The target was the flagellar secretion chaperone FliS from Comamonadaceae.

Target sequence: MYTPPSARVSAAYRQVDLSSQVMSASPHGLISLLFTELRTCLVGARDAVARKDVTAKVRLIGKASRLLDEGLIAGLDMRAGGALAENLHSLYSYCLVRLTQANAQNDAAVIDEVLKVLQPVMDGWTEIGNQART

Starting antibody Fv, numbered sequentially along each chain: VH: EVQLVESGGGLVQPGKSLKLSCEASGFTFSIYFMHWVRQAPGRGLESVAYIKSDGSKIKYADAVKGRFTVSRDNAKNLLFLQMNILKSEDTAMYYCARSPLLKLYWGQGTMVTVSS VL: DIQMTQSPSSLPASLGDRVTINCQASQDVGKYLNWYQQKPGKAPKLLIYYAKKLADGVPSRFSGSGSGRDSSFTISSLESEDIGSYYCQQSDEPPYTFGPGTKLEIK

Predicted structure:
Amino acid sequence: MYTPPSARVSAAYRQVDLSSQVMSASPHGLISLLFTELRTCLVGARDAVARKDVTAKVRLIGKASRLLDEGLIAGLDMRAGGALAENLHSLYSYCLVRLTQANAQNDAAVIDEVLKVLQPVMDGWTEIGNQART
Amino acid sequence: EVQLVESGGGLVQPGKSLKLSCEASGFTFSIYFMHWVRQAPGRGLESVAYIKSDGSKIKYADAVKGRFTVSRDNAKNLLFLQMNILKSEDTAMYYCARSPLLKLYWGQGTMVTVSS
Amino acid sequence: DIQMTQSPSSLPASLGDRVTINCQASQDVGKYLNWYQQKPGKAPKLLIYYAKKLADGVPSRFSGSGSGRDSSFTISSLESEDIGSYYCQQSDEPPYTFGPGTKLEIK
């Protein structure tokens, strides 16, 4: 019996939406920047895979992985954030595994999945920033 | 509050060893990549070592490869730098620090002097 | 490793001057470039990240610009508390290397 990746992603997605307001030890502007850069790298990597530019693919996937791991995971407040921070950590870790697979397999659809999984987190983070300004 | 407190510095003779520690508090140490950075008196900042949050990926500056070992104990919130075969050019203030992409926090440093 | 250079290495300036420090990387680092201030006897303090974003609590007289291989740091009107050394650092690829520094002195 095959469990589709989208089922795991949907469960993580709901928990990420609940977590985004509480889970950052970093300024909102820095996390927003990391998300913007992450999206840019992922889109660029998908395009590099499609055009078979191996050098660009490797560079952009590598940067995306560092933004996730060294940036976003390290920005989590695991002490104060409880189960919600743990769920974001699991989501970001899932994305890291998928990006390693996309790189090894030259699979642009896997990069698309990572973009889709992360979009609700990025949207929720933007909404928190808009609310703080109002 | 985030704190990084380095210790273990001191005066040591060339060829000897010294182990530095950095105690972290106020954040979840186990998910942060950590750095050692040094500054010789009157000189600039120099990266020494870089270690992934789980310890599985490590990078060293060329000047210290084979002589220095970075490690971490995530259960105790400690970062270490084992310095072997010390040379006079290793004389510096040694800082531990968190990732430069996030708001960096630097410790106060611990001074290592390698002198006869 | 990405090599970083800075110019000038020493910069005497008068209060109220506009001061510019340049930084060059051995490869394209995009906007992944930080600027630090270090006062004598103190740990470095982050001033600018992502080439031009001000760190929290940093006065608006400090600014950064540039991308790729070439970046600059500017103090629009020098104040006496700005004495110290200034370092660029690339944050694109580990190890995250520093420039050699610029010592800023008041004439």
């Amino acid at each position: 019996m095959y469990t589709p990746p989208s089922a795991r992603v949907s469960a993580a997605y709901r928990q990420v939406d609940l977590s985004s307001q509480v889970m950052s030890a970093s300024p909102h502007g820095l996390i927003s920047l990391l998300f913007t850069e992450l999206r840019t790298c992922l889109v660029g990597a998908r395009d590099a895979v499609a055009r078979k530019d191996v050098t660009a693919k490797v560079r952009l996937i590598g940067k995306a992985s560092r933004l996730l791991d060294e940036g976003l995971i390290a920005g989590l407040d695991m002490r104060a954030g409880g189960a919600l921070a743990e769920n974001l950590h699991s989501l970001y870790s899932y994305c890291l595994v998928r990006l390693t697979q996309a790189n090894a397999q030259n699979d642009a659809a896997v990069i698309d999945e990572v973009l889709k999984v992360l979009q609700p987190v990025m949207d929720g983070w933007t909404e928190i920033g808009n609310q703080a300004r109002t | 509050e985030v704190q990084l407190v380095e210790s273990g510095g001191g005066l040591v003779q060339p060829g000897k060893s010294l182990k530095l520690s950095c105690e972290a508090s106020g954040f979840t140490f186990s998910i942060y990549f950590m750095h050692w950075v040094r500054q010789a008196p009157g000189r600039g900042l120099e990266s020494v070592a870089y270690i992934k949050s789980d310890g599985s990926k490590i990078k060293y500056a060329d000047a210290v490869k084979g002589r220095f070992t970075v490690s971490r104990d995530n259960a105790k919130n400690l970062l270490f730098l084992q310095m072997n075969i010390l040379k006079s050019e290793d004389t510096a203030m040694y800082y531990c620090a968190r990732s430069p992409l996030l708001k960096l926090y630097w410790g106060q440093g611990t001074m290592v002097t390698v002198s006869s | 490793d990405i090599q970083m250079t800075q110019s000038p290495s020493s910069l005497p300036a008068s209060l109220g001057d506009r001061v510019t420090i340049n930084c060059q990387a051995s490869q394209d680092v995009g906007k992944y470039l930080n600027w630090y201030q270090q006062k004598p006897g103190k740990a470095p303090k982050l001033l600018i990240y992502y080439a031009k974003k001000l760190a929290d609590g940093v006065p608006s007289r400090f600014s950064g610009s540039g991308s790729g291989r070439d970046s600059s740091f500017t103090i629009s009107s020098l104040e006496s508390e700005d004495i110290g050394s200034y370092y660029c650092q690339q944050s694109d690829e580990p190890p995250y290397t520093f420039g050699p520094g610029t010592k800023l002195e008041i004439k």

All structures and effects on binding described here were predicted by computation rather than measured.

## Variant 1

VH Lys52, which formed a salt bridge with target Asp69, was mutated to Gln. The variant was predicted to bind far worse and could not be placed reliably on the target. The starting interface may have depended on that charge pair. The starting design remained the template, the basis for further mutations.

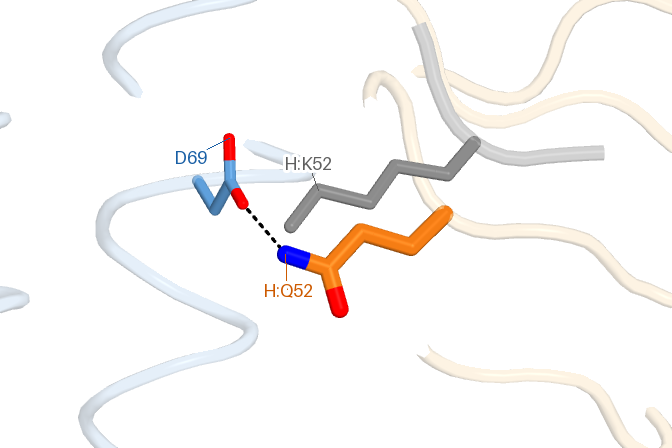
VH Lys52 to Gln near target Asp69, with the old side chain gray, the new one orange and target residues blue. Only one of the repeated predictions is pictured each time, with dashes for its possible hydrogen bonds; the text goes by what most predictions agree on, which may be fewer bonds.

## Variant 2

VL Ser91 to Arg replaced a residue that only grazed target Lys63. It was predicted to impair binding and was dropped. The arginine found no stable partner, and the pose shifted, bringing VH Leu101 against target Leu67. An unpaired charge at the interface was probably costly.

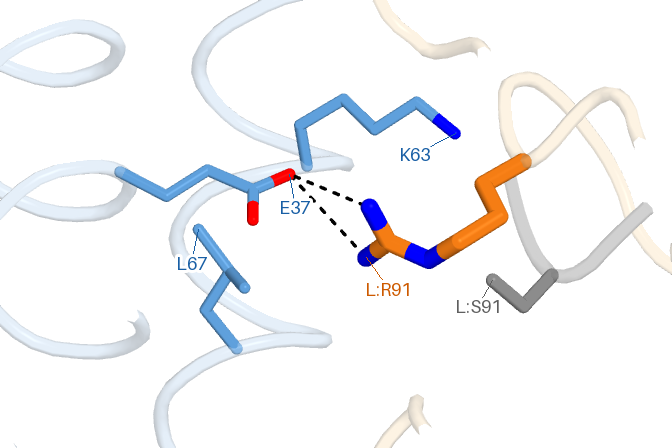
VL Ser91 to Arg, with target Glu37, Lys63 and Leu67.

## Variant 3

Four VH mutations came together: Thr28 to Asp, Lys52 to Gln, Pro100 to Thr and Leu102 to Phe. On the target, the old residues had respectively touched Met78, paired with Asp69, brushed Glu70, and rested against Leu30, Gly71 and Ala74.

Predicted to bind better, this variant became the template. In a shifted pose, VH Phe102 covered target Leu30, Leu33 and Leu34, VH Thr100 met target Ala74, and VH Gln52 hydrogen-bonded to target Asp69, while VH Asp28 made little contact. An aromatic ring on that leucine patch may have helped offset the lost salt bridge, though no single mutation could be credited.

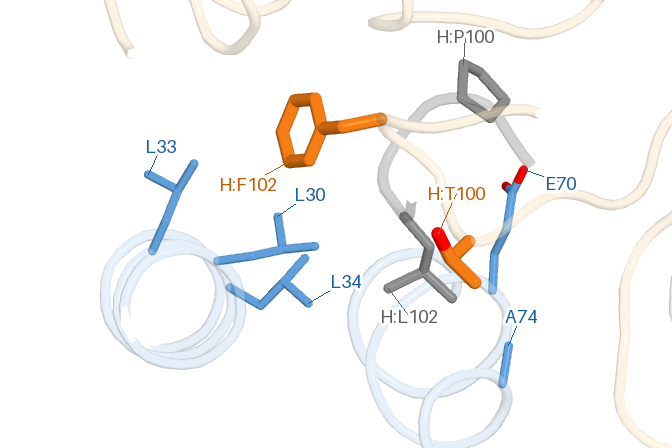
VH Leu102 to Phe and Pro100 to Thr, with the old binder laid onto the new pose near target Leu30, Leu33, Leu34, Glu70 and Ala74.

## Variant 4

VH Ile31 to Asn and Leu101 to Gln altered residues packed against target Ile73, Leu67 and Glu70. Alongside them, VL Asp92 to Phe and Glu93 to Asp altered the salt-bridge partners of target Lys63 and Arg66.

The set was predicted to impair binding severely and was discarded. No dependable pose emerged, but losing hydrophobic packing and a charge pair together was a plausible cause.

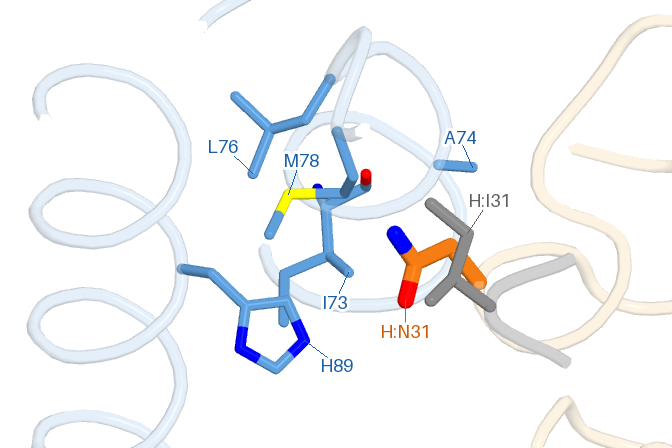
VH Ile31 to Asn, laid onto the template's pose near target Ile73, Ala74, Leu76, Met78 and His89.

## Variant 5

VH Phe33 to Ala removed a ring lying against target Asp69 and Glu70, while VL Ser91 to Arg again replaced the serine near target Lys63.

The pair was predicted to improve binding, and both entered the template. This time VL Arg91 formed a salt bridge with target Glu70, and VH Ile31 gained contacts with target Leu76 and His89. Removing the ring may have opened access to the glutamate, although the mutations inherited from variant 3 could also have mattered.

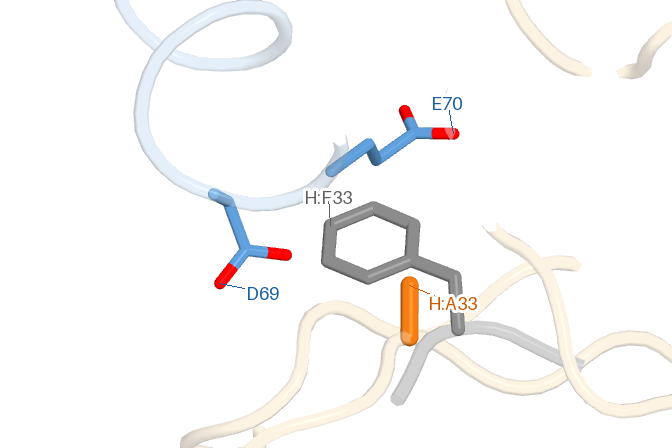
VH Phe33 to Ala beside target Asp69 and Glu70.

## Variant 6

This variant combined VH Ser53 to Arg and Leu101 to Ile with VL Tyr50 to Phe and Pro94 to Lys. Their respective target partners had been Asp69; Leu34, Leu67 and Glu70; Leu33; and Arg66.

It was predicted to bind much worse, so the template stayed. Salt bridges formed with target Asp69 and Glu70, but VL Lys94 sat near the positive target Arg66, and the pose shifted, taking VH Ile31 off target Ile73 and Leu76. Repulsion and lost packing may have outweighed the new pairs.

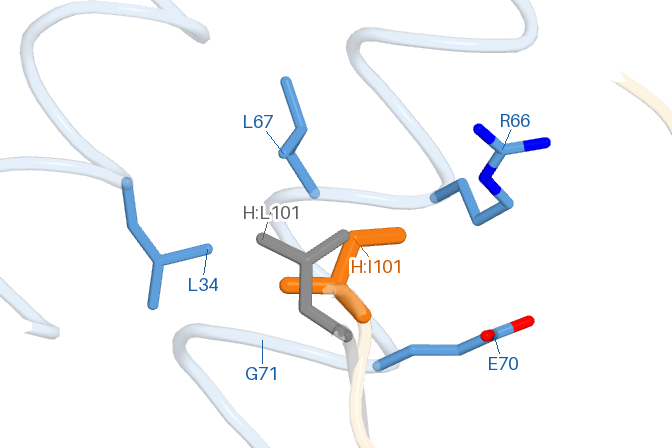
VH Leu101 to Ile among target Leu34, Arg66, Leu67, Glu70 and Gly71.

## Variant 7

VH Leu101 to Ile was paired with VL Tyr96 to Phe. The leucine had touched target Leu34, Leu67 and Glu70, and the tyrosine had hydrogen-bonded to that glutamate.

The variant was set aside, as it was predicted to bind far worse. VH Ile101 kept the leucine's contacts, but VL Phe96 scarcely reached the target, and VH Lys57 lost its hydrogen bond to target Thr100. The missing hydroxyl was the likelier culprit, though it was not tested alone.

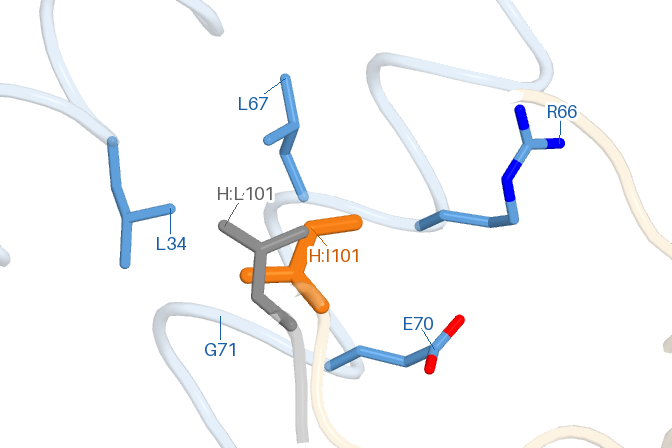
VH Leu101 to Ile, with target Leu34, Arg66, Leu67, Glu70 and Gly71.

## Variant 8

VH Tyr32 to Phe and VL Tyr96 to Thr replaced tyrosines that hydrogen-bonded to the target's Gly75 backbone and Glu70, respectively.

Together they were predicted to impair binding, and neither was kept. VH Phe32 still lay against target Ala74, but both bonds disappeared. Threonine carries a hydroxyl, yet was probably too short to deliver it.

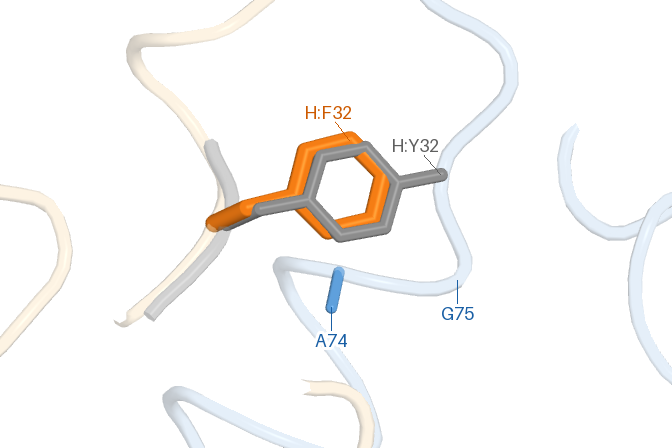
VH Tyr32 to Phe beside target Ala74 and Gly75.

## Variant 9

In VL, Lys53 to Asp changed a residue resting on target Leu30, and Glu93 to Gln changed one skimming target Arg59 and Arg66.

This variant was predicted to bind worse and was not retained. VL Asp53 had no lasting contact, while VL Gln93 stayed peripheral. Lysine's long carbon chain may have supplied packing that aspartate could not.

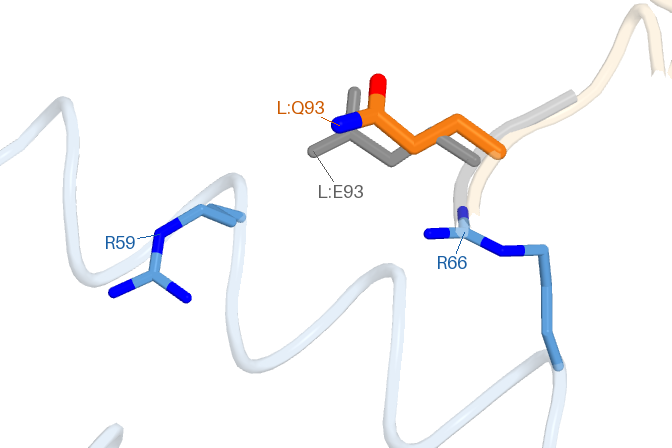
VL Glu93 to Gln near target Arg59 and Arg66.

## Variant 10

VH Thr100, which sat against target Ala74, was mutated to His. The mutation was predicted to improve binding and joined the template.

The histidine hydrogen-bonded to the target's Ala74 backbone and extended its packing to target Gly75. VH Ile31 also gained a backbone bond to that alanine, although VH Leu101 lost some packing. Small residues leave a loop's backbone accessible, which likely suited a polar ring.

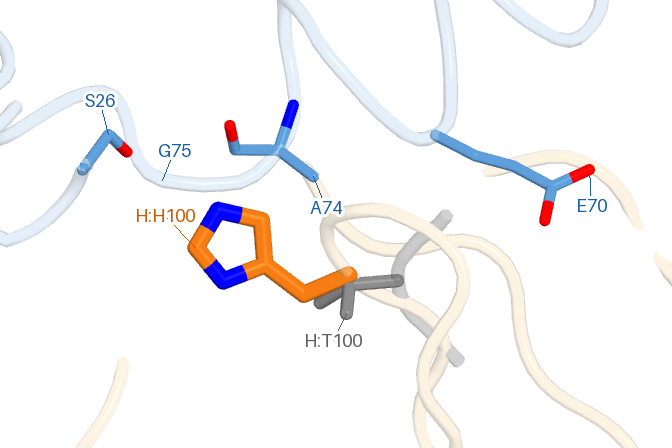
VH Thr100 to His, with target Ser26, Glu70, Ala74 and Gly75.

## Variant 11

VL Tyr50 to Leu and Tyr96 to Arg replaced hydrogen-bond partners of target Glu37 and Glu70, respectively.

Predicted to bind worse, the variant was dropped. VL Arg96 paired with target Glu70 but lay close to target Arg66, and VL Leu50 only brushed target Leu33. Repulsion and the loss of two rings probably cost more than the salt bridge returned.

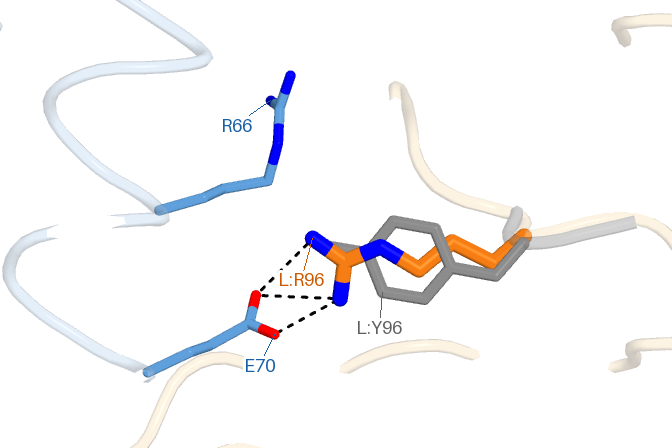
VL Tyr96 to Arg near target Arg66 and Glu70.

## Variant 12

VH Ile31 to Asn changed a residue packed against target Ile73 and Leu76, and VH His100 to Ser removed the ring on target Ala74 and Gly75.

Predicted binding was about the same, and the template stood. VH Asn31 still touched target Ile73 and gained a hydrogen bond to target His89, while VH Ser100 made only faint contact. The gain at one position may have balanced the loss at the other.

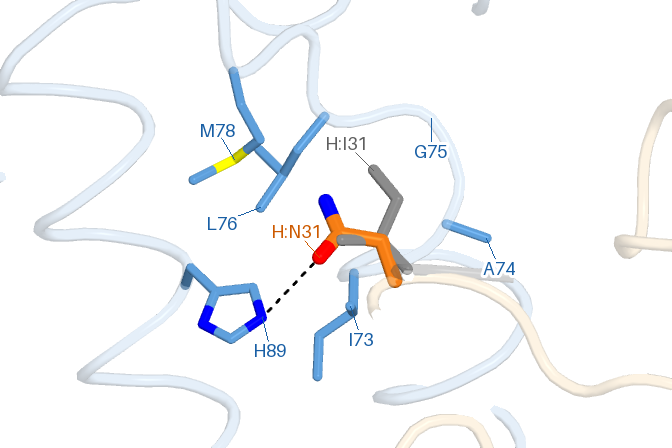
VH Ile31 to Asn, with target Ile73 through Leu76, Met78 and His89.

## Variant 13

VH Tyr50 to Arg and Ser53 to Arg were combined with VL Lys53 to Ile and Tyr96 to Gln. Both tyrosines had hydrogen-bonded to target Glu70 and the serine to target Asp69, while the lysine had touched target Leu30.

The combination was predicted to impair binding greatly and was discarded. The arginines formed salt bridges with the two acids, but VL Gln96 lost steady contact and hydrogen bonds vanished elsewhere. Matching charges apparently could not replace the original fit.

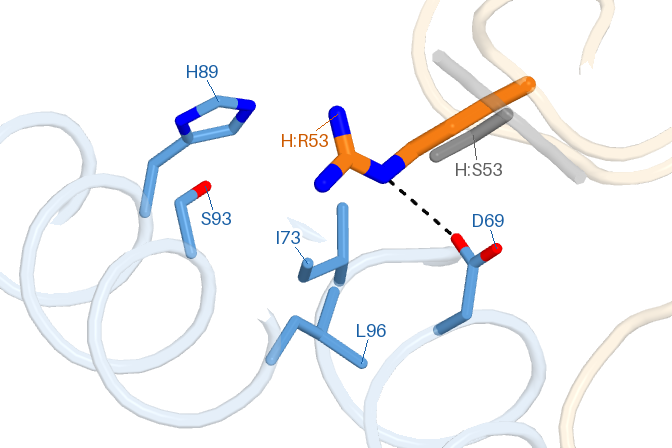
VH Ser53 to Arg, with target Asp69, Ile73, His89, Ser93 and Leu96.

## Variant 14

VH Ala33 to Phe and Phe102 to Met changed residues touching target Glu70 and Leu34. With them, VL Arg91 to Leu and Asp92 to Tyr replaced the salt-bridge partners of target Glu70 and Lys63.

The variant was predicted to bind far worse and went no further. Its pose was too uncertain to interpret, though removing two charge pairs plausibly contributed.

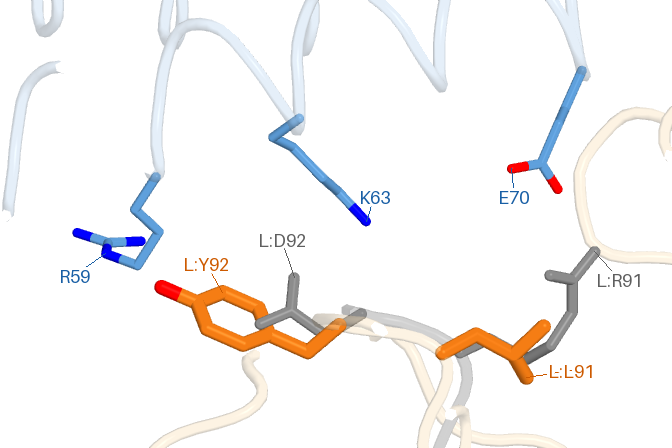
VL Asp92 to Tyr and Arg91 to Leu, laid onto the template's pose near target Arg59, Lys63 and Glu70.

## Variant 15

VH Ser99 to Val and Leu101 to Asn altered residues hydrogen-bonded to target Glu70, the latter through its backbone. VL Tyr49 to Met and Lys53 to Tyr altered two contacts with target Leu30.

These mutations were predicted to impair binding and were left out. All four new residues touched the target, but VH Val99 lacked the serine's hydrogen bond, and contacts with target Ala74 and Gly75 thinned. Either loss could have mattered.

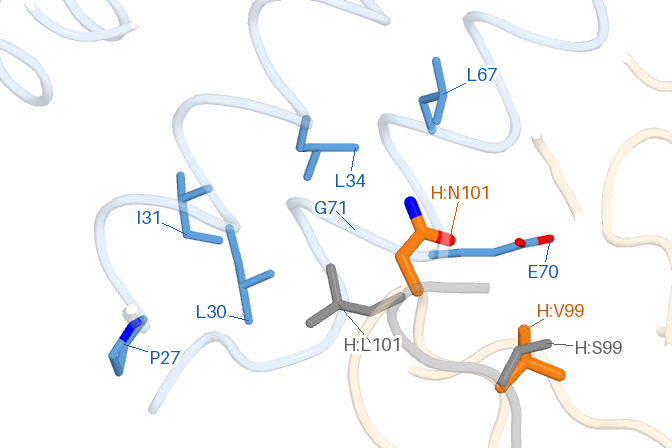
VH Leu101 to Asn and Ser99 to Val, with target residues including Leu30, Leu34, Leu67, Glu70 and Gly71.

## Variant 16

VH Tyr32 to Arg replaced a ring on target Ala74 and Gly75, and VL Pro94 to Tyr replaced a residue nestled against target Arg66.

The result was predicted to bind much worse, leaving the template unchanged. VH Arg32 bonded to the target's Ala74 backbone instead of Gly75, VL Tyr94 hardly met target Arg66, and VH Ile31 lost its backbone bond. The fit seemed to suffer at both sites.

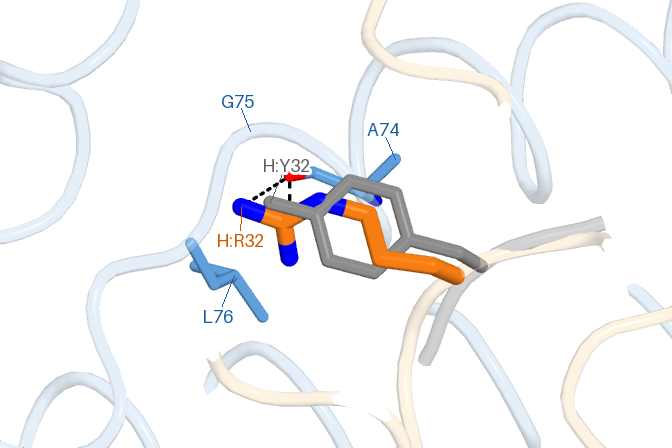
VH Tyr32 to Arg beside target Ala74, Gly75 and Leu76.

## The final design and its lessons

Variant 10 was the best overall, predicted to bind far better than the start. It carried VH Thr28 to Asp, Phe33 to Ala, Lys52 to Gln, Pro100 to His and Leu102 to Phe, plus VL Ser91 to Arg.

Final sequence: VH: EVQLVESGGGLVQPGKSLKLSCEASGFDFSIYAMHWVRQAPGRGLESVAYIQSDGSKIKYADAVKGRFTVSRDNAKNLLFLQMNILKSEDTAMYYCARSHLFKLYWGQGTMVTVSS VL: DIQMTQSPSSLPASLGDRVTINCQASQDVGKYLNWYQQKPGKAPKLLIYYAKKLADGVPSRFSGSGSGRDSSFTISSLESEDIGSYYCQQRDEPPYTFGPGTKLEIK

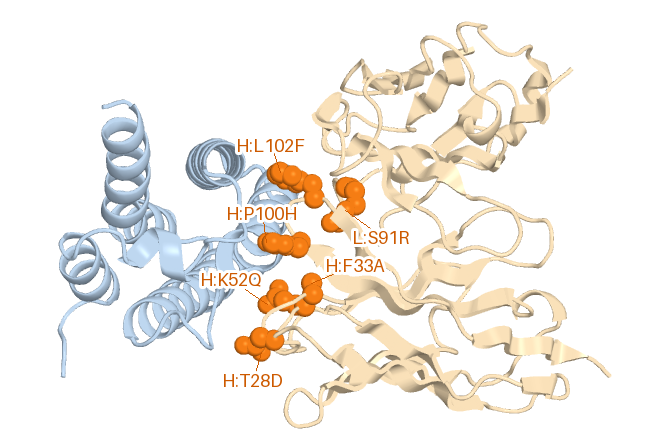
The whole final complex, with the target pale blue, the binder pale orange and side chains differing from the start as orange spheres.

The predictions favored surrounding target Glu70 with hydroxyls from VH Tyr50, VH Ser99 and VL Tyr96, plus a positive VL Arg91 accompanied by a small VH Ala33. They also favored an acidic VL Asp92 facing target Lys63, and nonpolar surface from VH Phe102 and the stem of VL Lys53 against target Leu34 and Leu30. The target's Ala74 and Gly75 suited rings able to hydrogen-bond to backbone, as VH Tyr32 and His100 did.

The predictions disfavored positive residues at VL positions 94 and 96, near target Arg66, and every variant replacing VL Tyr96, VL Asp92, VL Lys53, VH Tyr32 or VH Leu101. Those mutations always came with others, so their individual costs remained uncertain. Overall, the predictions favored adding a salt bridge only where the surrounding packing and hydrogen bonds largely survived.